# Fitting a helical minibinder to adenylyl-sulfate kinase

This site on adenylyl-sulfate kinase mixes leucines and aromatic rings with charged and polar side chains, spread over helices, loops and a strand. The chemical problem is to displace water from such a surface without leaving buried polar groups short of partners. The structures and outcomes here are all computational predictions, and no binding has been measured.

Target sequence: MKPFVLWMTGLPCSGKTTIVKDLQRDIPNLAMLDGDELREWFSPKDFSKEARNEHNKRVAHLAKLLLKHGVSSVVSLVSPYMENRKTAREIVGASGQFAECYVKCSLAKCEERDVKGMYAKARKGEIKQFTGIDDPYEAPENADLTIDTEHEPPSESADKIRDFLRSKSLV

Starting binder, 71 residues: QSKEKLKEFIADLIKFFGKIFKEFKKEIKERKAAGKQDDDDDVEEAFRKFFEKSISLILALVKMYIKAANN

In silico complex, binder last:
């Protein structure tokens, strides 16, 4: 089996991290690259569009490094702009080993969940350029896989990803 | 054999995080030059977190590498 990169994009609170933890239960060599944690460590004070673009490239380079060494990874990141995801695919550069997964969940549902209170803070102006509130999310039109987390439990979403990876002979 | 490939992986990780550290220092220097530097305690905390998290992530990725090599 070839190593892979699964680039998961979606609004904050769309369920990405929970799905990845489910996947790790039976894909034991799967690295989770939590983009929000990595941003917090490497660029904690700069939330500008330029800083987010550079962060997306950094995460893509890490995923490429892992792929080179035979380590599969899942990137859990909002990755709000189509150009972010295009650039990530170009950086990784491994045709057939990179897949974009759109984690689809409406803004209203994501805000209702608001498990970390981030939407509430953004509505109060305590967080600037927050995706979905005062910064756009450009939904993918050509994702390799779309999962609808609004209408299914995390385990069902994870199973759809497993089926997709099997259909590509990646697992 | 596999020890040489593990050494290459660790070297690539160290190089990757070294590059990020250089950019992190550059950002702090640019903020100071622009008069945007917060307090020194925030900068020290950011450096401490950077190193703590980088080491933790490297160890986790090495563990994943070993698992992948055993498959």
């Amino acid at each position: 089996m070839k190593p892979f990169v699964l680039w998961m994009t979606g609004l904050p609170c769309s369920g990405k991290t929970t799905i990845v933890k489910d996947l790790q239960r039976d894909i034991p060599n799967l690295a989770m690259l939590d983009g929000d944690e990595l941003r917090e460590w490497f660029s904690p004070k700069d939330f500008s569009k330029e800083a987010r673009n550079e962060h997306n490239k950094r995460v893509a380079h890490l995923a490429k490094l892992l792929l080179k060494h035979g380590v599969s990874s899942v990137v859990s990141l909002v990755s709000p702009y189509m150009e972010n995801r295009k650039t990530a695919r170009e950086i990784v550069g491994a045709s057939g080993q990179f897949a974009e997964c759109y984690v689809k969940c409406s803004l209203a549902k994501c805000e209702e969940r608001d498990v970390k209170g981030m939407y509430a803070k953004a509505r109060k102006g305590e967080i600037k350029q927050f995706t979905g509130i005062d910064d756009p999310y450009e939904a993918p039109e050509n994702a390799d896989l779309t999962i609808d987390t609004e209408h299914e439990p995390p385990s069902e979403s994870a199973d759809k990803i497993r089926d997709f990876l099997r259909s590509k002979s990646l697992v | 054999q596999s020890k040489e490939k593990l050494k290459e992986f660790i070297a690539d990780l160290i190089k990757f995080f070294g590059k990020i550290f250089k950019e992190f220092k550059k950002e702090i220097k640019e903020r100071k030059a622009a008069g945007k530097q917060d307090d020194d305690d925030d900068v020290e905390e950011a450096f401490r977190k950077f190193f703590e998290k980088s080491i933790s992530l490297i160890l986790a990725l090495v563990k994943m590498y070993i698992k992948a090599a055993n498959n």

The starting design is the first reference, and each variant is built on and compared with the current reference.

## Isoleucine 20 to phenylalanine

Ile20, on the binder's first helix, rests against the target's Phe42 and Arg58. With phenylalanine here, predicted affinity is about the same, and the reference stands. The ring meets the same partners, so its extra bulk apparently adds little.

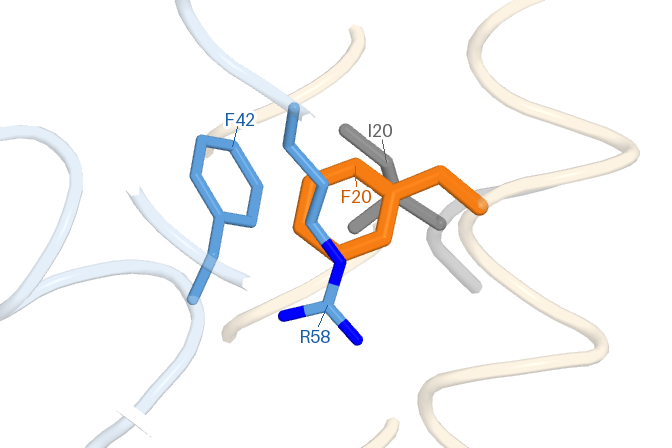
Isoleucine 20 to phenylalanine beside target Phe42 and Arg58, with the old side chain gray, the new one orange and target residues blue. Dashes in these pictures mark polar contacts in a single prediction; only those that persist from model to model count as bonds in the text.

## Isoleucine 14 to lysine, phenylalanine 16 to leucine, isoleucine 20 to valine

Binder Ile14 has no steady partner, Phe16 covers target His61, Leu62 and Leu65, and Ile20 meets Phe42 and Arg58. The predicted effect is negative. Leu16 keeps the ring's partners, Val20 exchanges Arg58 for Trp41, and Lys14 stays off the target. Shrinking neighboring side chains together may loosen the packing, but the lysine could also be responsible.

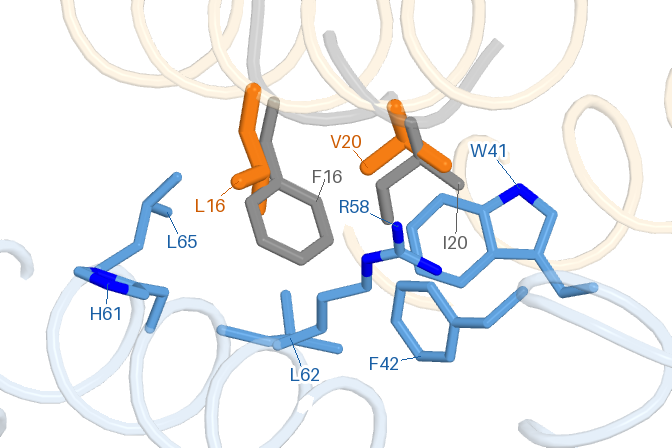
Phenylalanine 16 to leucine and isoleucine 20 to valine, with target Trp41, Phe42, Arg58, His61, Leu62 and Leu65.

## Aspartate 38 to glutamate

Asp38, in the binder's loop, forms a salt bridge with target Lys45. Lengthening it leaves predicted affinity essentially unchanged. Glu38 only grazes the lysine, which suggests that the bridge is worth little, as is common where water competes for the charges.

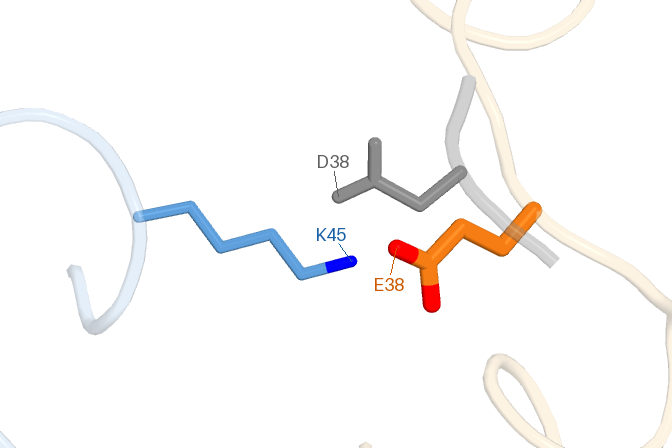
Aspartate 38 to glutamate, with target Lys45.

## Arginine 31 to glutamate

Binder Arg31 just brushes the same target lysine. The predicted effect of reversing its charge is neutral. Glu31 finds no steady partner and the binder's Asp38 bridge disappears, again at no evident cost.

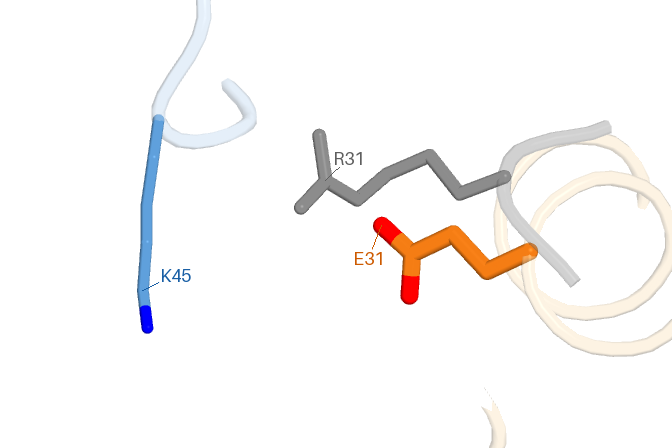
Arginine 31 to glutamate, with target Lys45.

## Isoleucine 20 to valine

This substitution takes one carbon from the side chain facing target Phe42 and Arg58. The variant is level with the reference by the score and is not kept. Val20 holds both partners and adds Trp41, so the position seems to accept nonpolar side chains of several sizes.

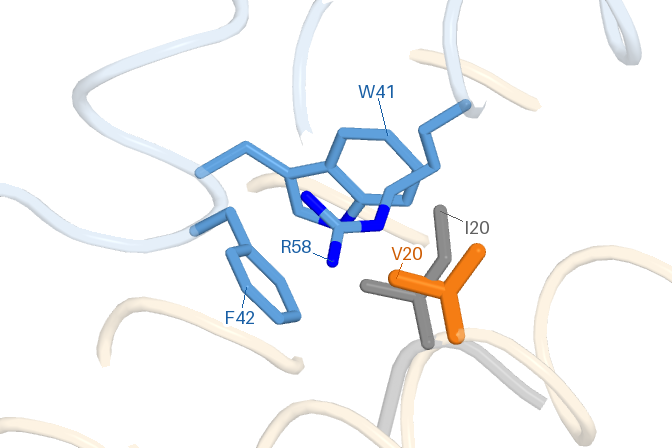
Isoleucine 20 to valine, with target Trp41, Phe42 and Arg58.

## Methionine 64 to isoleucine

Met64, on the binder's second helix, lies against target Asn29 and Ala31. Predicted affinity is higher with isoleucine, and this variant becomes the reference. Ile64 retains both contacts and also reaches Leu30. A branched, less flexible side chain probably fits this junction of loop and strand more snugly and gives up less freedom on binding.

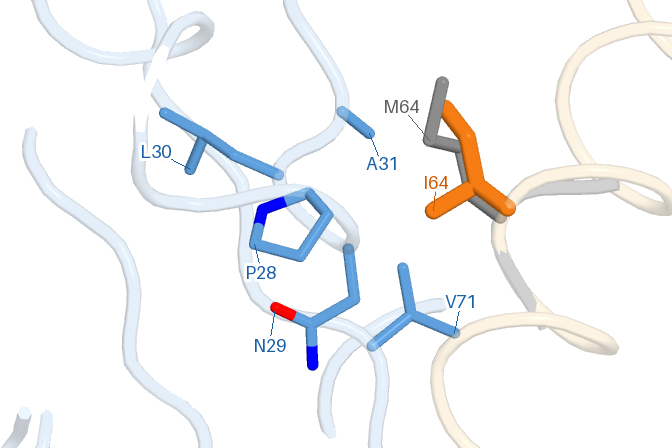
Methionine 64 to isoleucine, with target Pro28, Asn29, Leu30, Ala31 and Val71.

## Phenylalanine 9 to tyrosine, phenylalanine 24 to lysine, lysine 67 to tryptophan

Binder Phe9 sits on target Leu65, Leu66 and His69, while Phe24 skims Phe42 and Pro44, and Lys67 skims Pro28. The combination is inferior by the score. Tyr9 adds Val71, Trp67 lies on Pro28 and Asn29, and Lys24 grazes only Pro44. The added contacts do not explain the decline, though placing a hydroxyl beside leucines or a charge at position 24 could be costly.

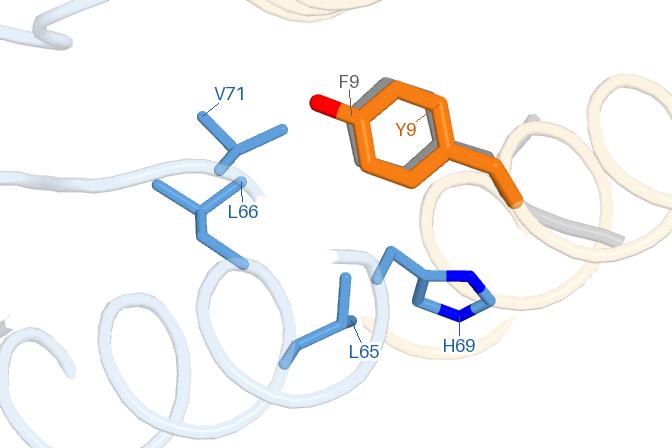
Phenylalanine 9 to tyrosine, with target Leu65, Leu66, His69 and Val71.

## Phenylalanine 9 to leucine, leucine 13 to glutamine, alanine 68 to phenylalanine

The binder's Phe9 and Leu13 both cover target Leu65, and Ala68 touches Asn29. Predicted affinity is far lower. The binder cannot be placed reliably, so its new contacts are unknown. A polar glutamine facing Leu65 is a plausible cause, but its effect cannot be separated from the others.

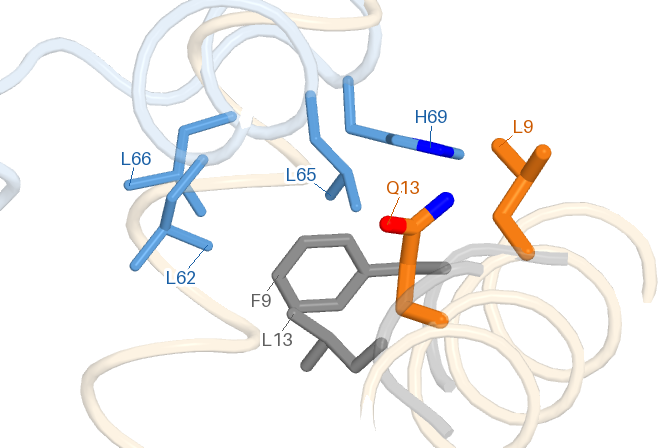
Phenylalanine 9 to leucine and leucine 13 to glutamine, laid onto the reference pose, with target Leu62, Leu65, Leu66 and His69.

## Phenylalanine 9 to methionine, aspartate 12 to tyrosine, isoleucine 64 to glutamine

Binder Asp12 joins Phe9 on target Leu65, forms a salt bridge with Lys68 and hydrogen-bonds to His69. Ile64 covers the target from Asn29 to Ala31. Here the predicted effect is strongly negative, and no dependable binding arrangement emerges. Tyrosine cannot supply the salt bridge and glutamine makes a packing position polar, so several anchors may fail together.

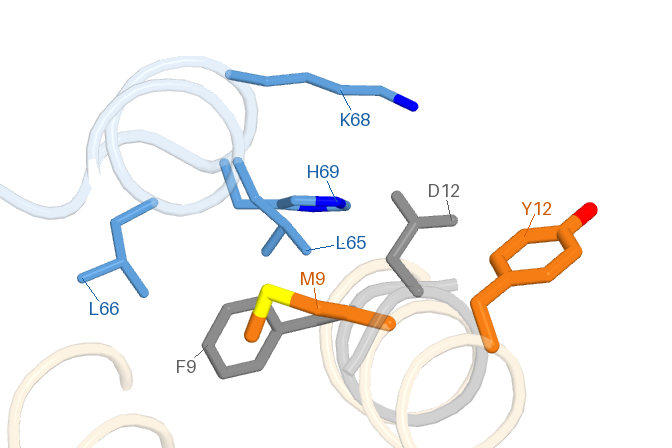
Aspartate 12 to tyrosine and phenylalanine 9 to methionine, laid onto the reference pose, with target Leu65, Leu66, Lys68 and His69.

## Glutamate 23 to isoleucine, serine 54 to arginine, tyrosine 65 to phenylalanine

In the reference, binder Glu23 pairs with target Arg58, Ser54 brushes Phe42, and Tyr65 leans on His69 and Val71. This variant has lower predicted affinity. Phe65 preserves the ring contacts, but Ile23 cannot form the salt bridge, Arg54 finds no steady partner, and binder Phe50 leaves Phe42. The trouble may therefore lie around the target's Phe42 and Arg58.

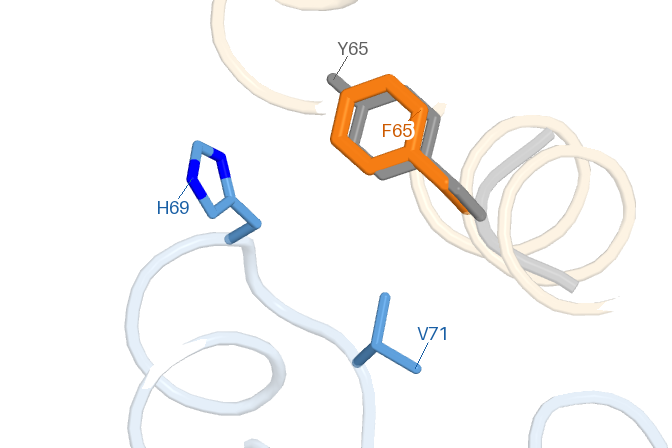
Tyrosine 65 to phenylalanine, with target His69 and Val71.

## Glutamate 8 to lysine, aspartate 12 to proline, aspartate 38 to glycine

Binder Glu8 lightly touches target His69, Asp12 engages Leu65, Lys68 and His69, and Asp38 pairs with Lys45. By the score, the result is inferior. Lys8 makes a backbone hydrogen bond to His69, but both salt bridges vanish and binder Phe16 comes off Leu65. Proline is the likeliest culprit, since it removes the carboxylate and tends to distort a helix.

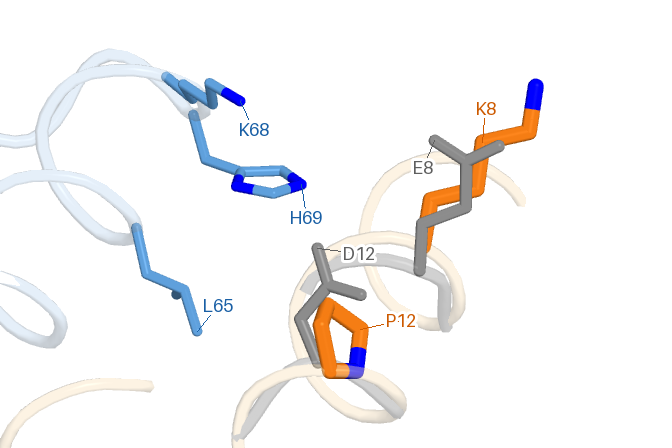
Aspartate 12 to proline and glutamate 8 to lysine, with target Leu65, Lys68 and His69.

## Glutamate 27 to glutamine, leucine 61 to alanine, isoleucine 64 to lysine

Binder Glu27 sits near the like charge of target Asp46, Leu61 contacts Leu66, and Ile64 spans Asn29 to Ala31. Predicted affinity is much lower. The binder shifts, with Gln27 grazing Phe42, Ala61 scarcely reaching Val71 and Lys64 lacking a steady partner. Its Phe9 also loses both target leucines. Lost nonpolar bulk on the second helix probably outweighs any relief of repulsion.

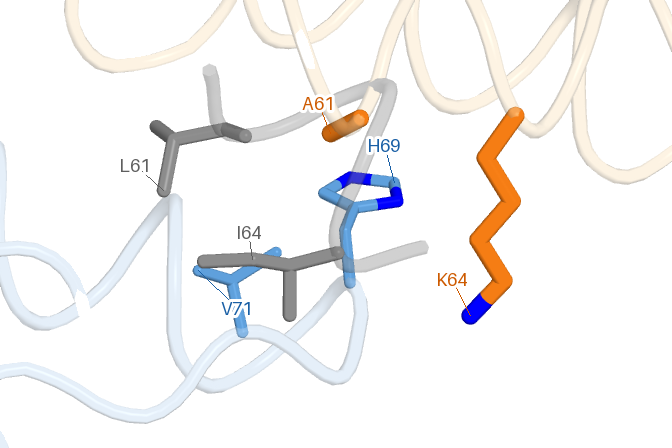
Isoleucine 64 to lysine and leucine 61 to alanine, with the old binder laid onto the new pose beside target His69 and Val71.

## Phenylalanine 9 to leucine, isoleucine 20 to valine, tyrosine 65 to lysine

The binder's Phe9 and Tyr65 both meet target His69 and its nonpolar neighbors, while Ile20 faces Phe42 and Arg58. There is no clear change in predicted affinity, so the reference stays. Leu9 retains only His69, Val20 keeps its partners, and Lys65 lies along Val71 and hydrogen-bonds to the His69 backbone. That bond may offset the lost packing. Leu9 is tolerated here, so it is unlikely to explain the earlier large drop by itself.

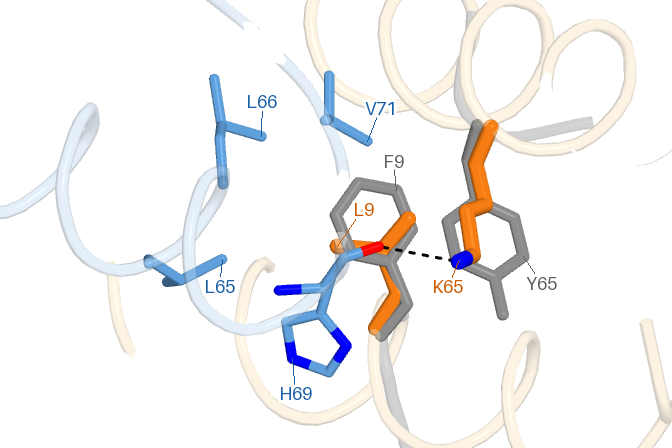
Phenylalanine 9 to leucine and tyrosine 65 to lysine, with target Leu65, Leu66, His69 and Val71.

## Lysine 5 to arginine, lysine 53 to alanine, tyrosine 65 to glutamate

Binder Lys5 skims target His69, Lys53 lies on Trp41, and Tyr65 meets His69 and Val71. Together the substitutions have a negative predicted effect. Arg5 remains peripheral, Ala53 touches Glu40 instead of Trp41, and Glu65 hardly reaches its neighbors. Glutamate cannot donate the hydrogen bond that lysine offers at position 65, and lost cover on Trp41 may also count.

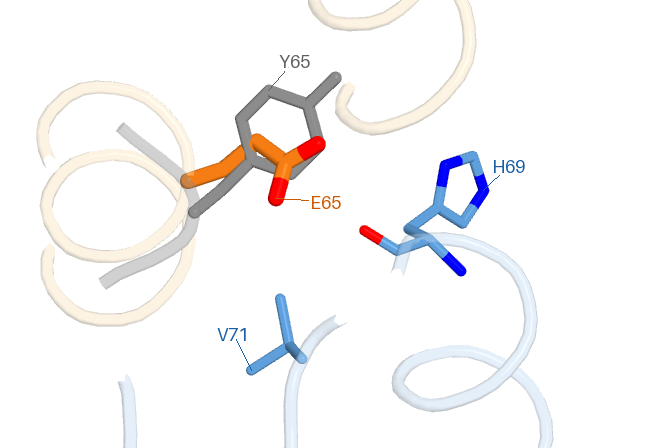
Tyrosine 65 to glutamate, with target His69 and Val71.

## Phenylalanine 16 to leucine, lysine 67 to asparagine, alanine 68 to isoleucine

In the reference, binder Phe16 contacts target Arg58, His61, Leu62 and Leu65, Lys67 brushes Pro28, and Ala68 touches Asn29. The variant is superior by the score and becomes the reference. Leu16 keeps all but Arg58, Asn67 hydrogen-bonds to Asn29, and Ile68 spans Asn29 and Val71. A closer fit at the end of the second helix is a reasonable explanation, although no substitution is tested alone.

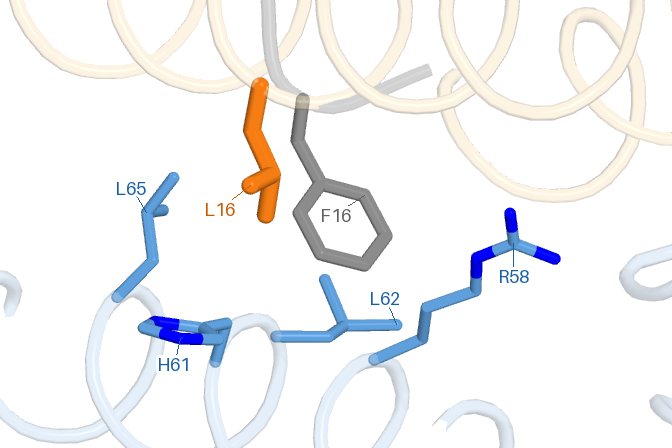
Phenylalanine 16 to leucine, with target Arg58, His61, Leu62 and Leu65.

## What the target asks of a binder

The best design carries methionine 64 to isoleucine, phenylalanine 16 to leucine, lysine 67 to asparagine and alanine 68 to isoleucine. Its predicted affinity is higher than the starting design's, and its interface is modelled with confidence.

Final sequence: QSKEKLKEFIADLIKLFGKIFKEFKKEIKERKAAGKQDDDDDVEEAFRKFFEKSISLILALVKIYINIANN

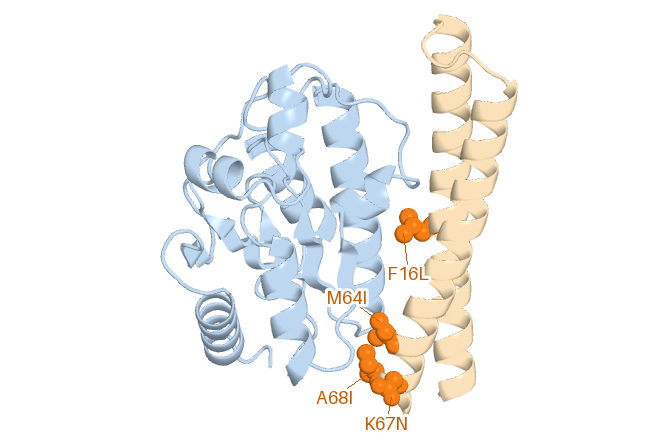
The final complex, with the target pale blue, the binder pale orange and the side chains that differ from the start as orange spheres.

On the binder's first helix, the predictions favor nonpolar side chains at positions 9, 13 and 16 around target Leu65, with Asp12 pairing with Lys68 and His69. Binder positions 17, 20, 50, 53 and 57 cover the target's Trp41 and Phe42 with rings or hydrocarbon chains, and size at position 20 is negotiable.

Toward the end of the second helix, they favor leucine at 61 and isoleucine at 64, the only gain traced to a single substitution. Tyrosine suits position 65, as may lysine, and Asn67 and Ile68 are favored in company with Leu16.

The salt bridge to target Lys45 appears dispensable. The predictions discourage polar residues at 13 or 64, alanine at 61, glutamate at 65 and loss of Asp12, though each of these warnings rests on variants with several substitutions.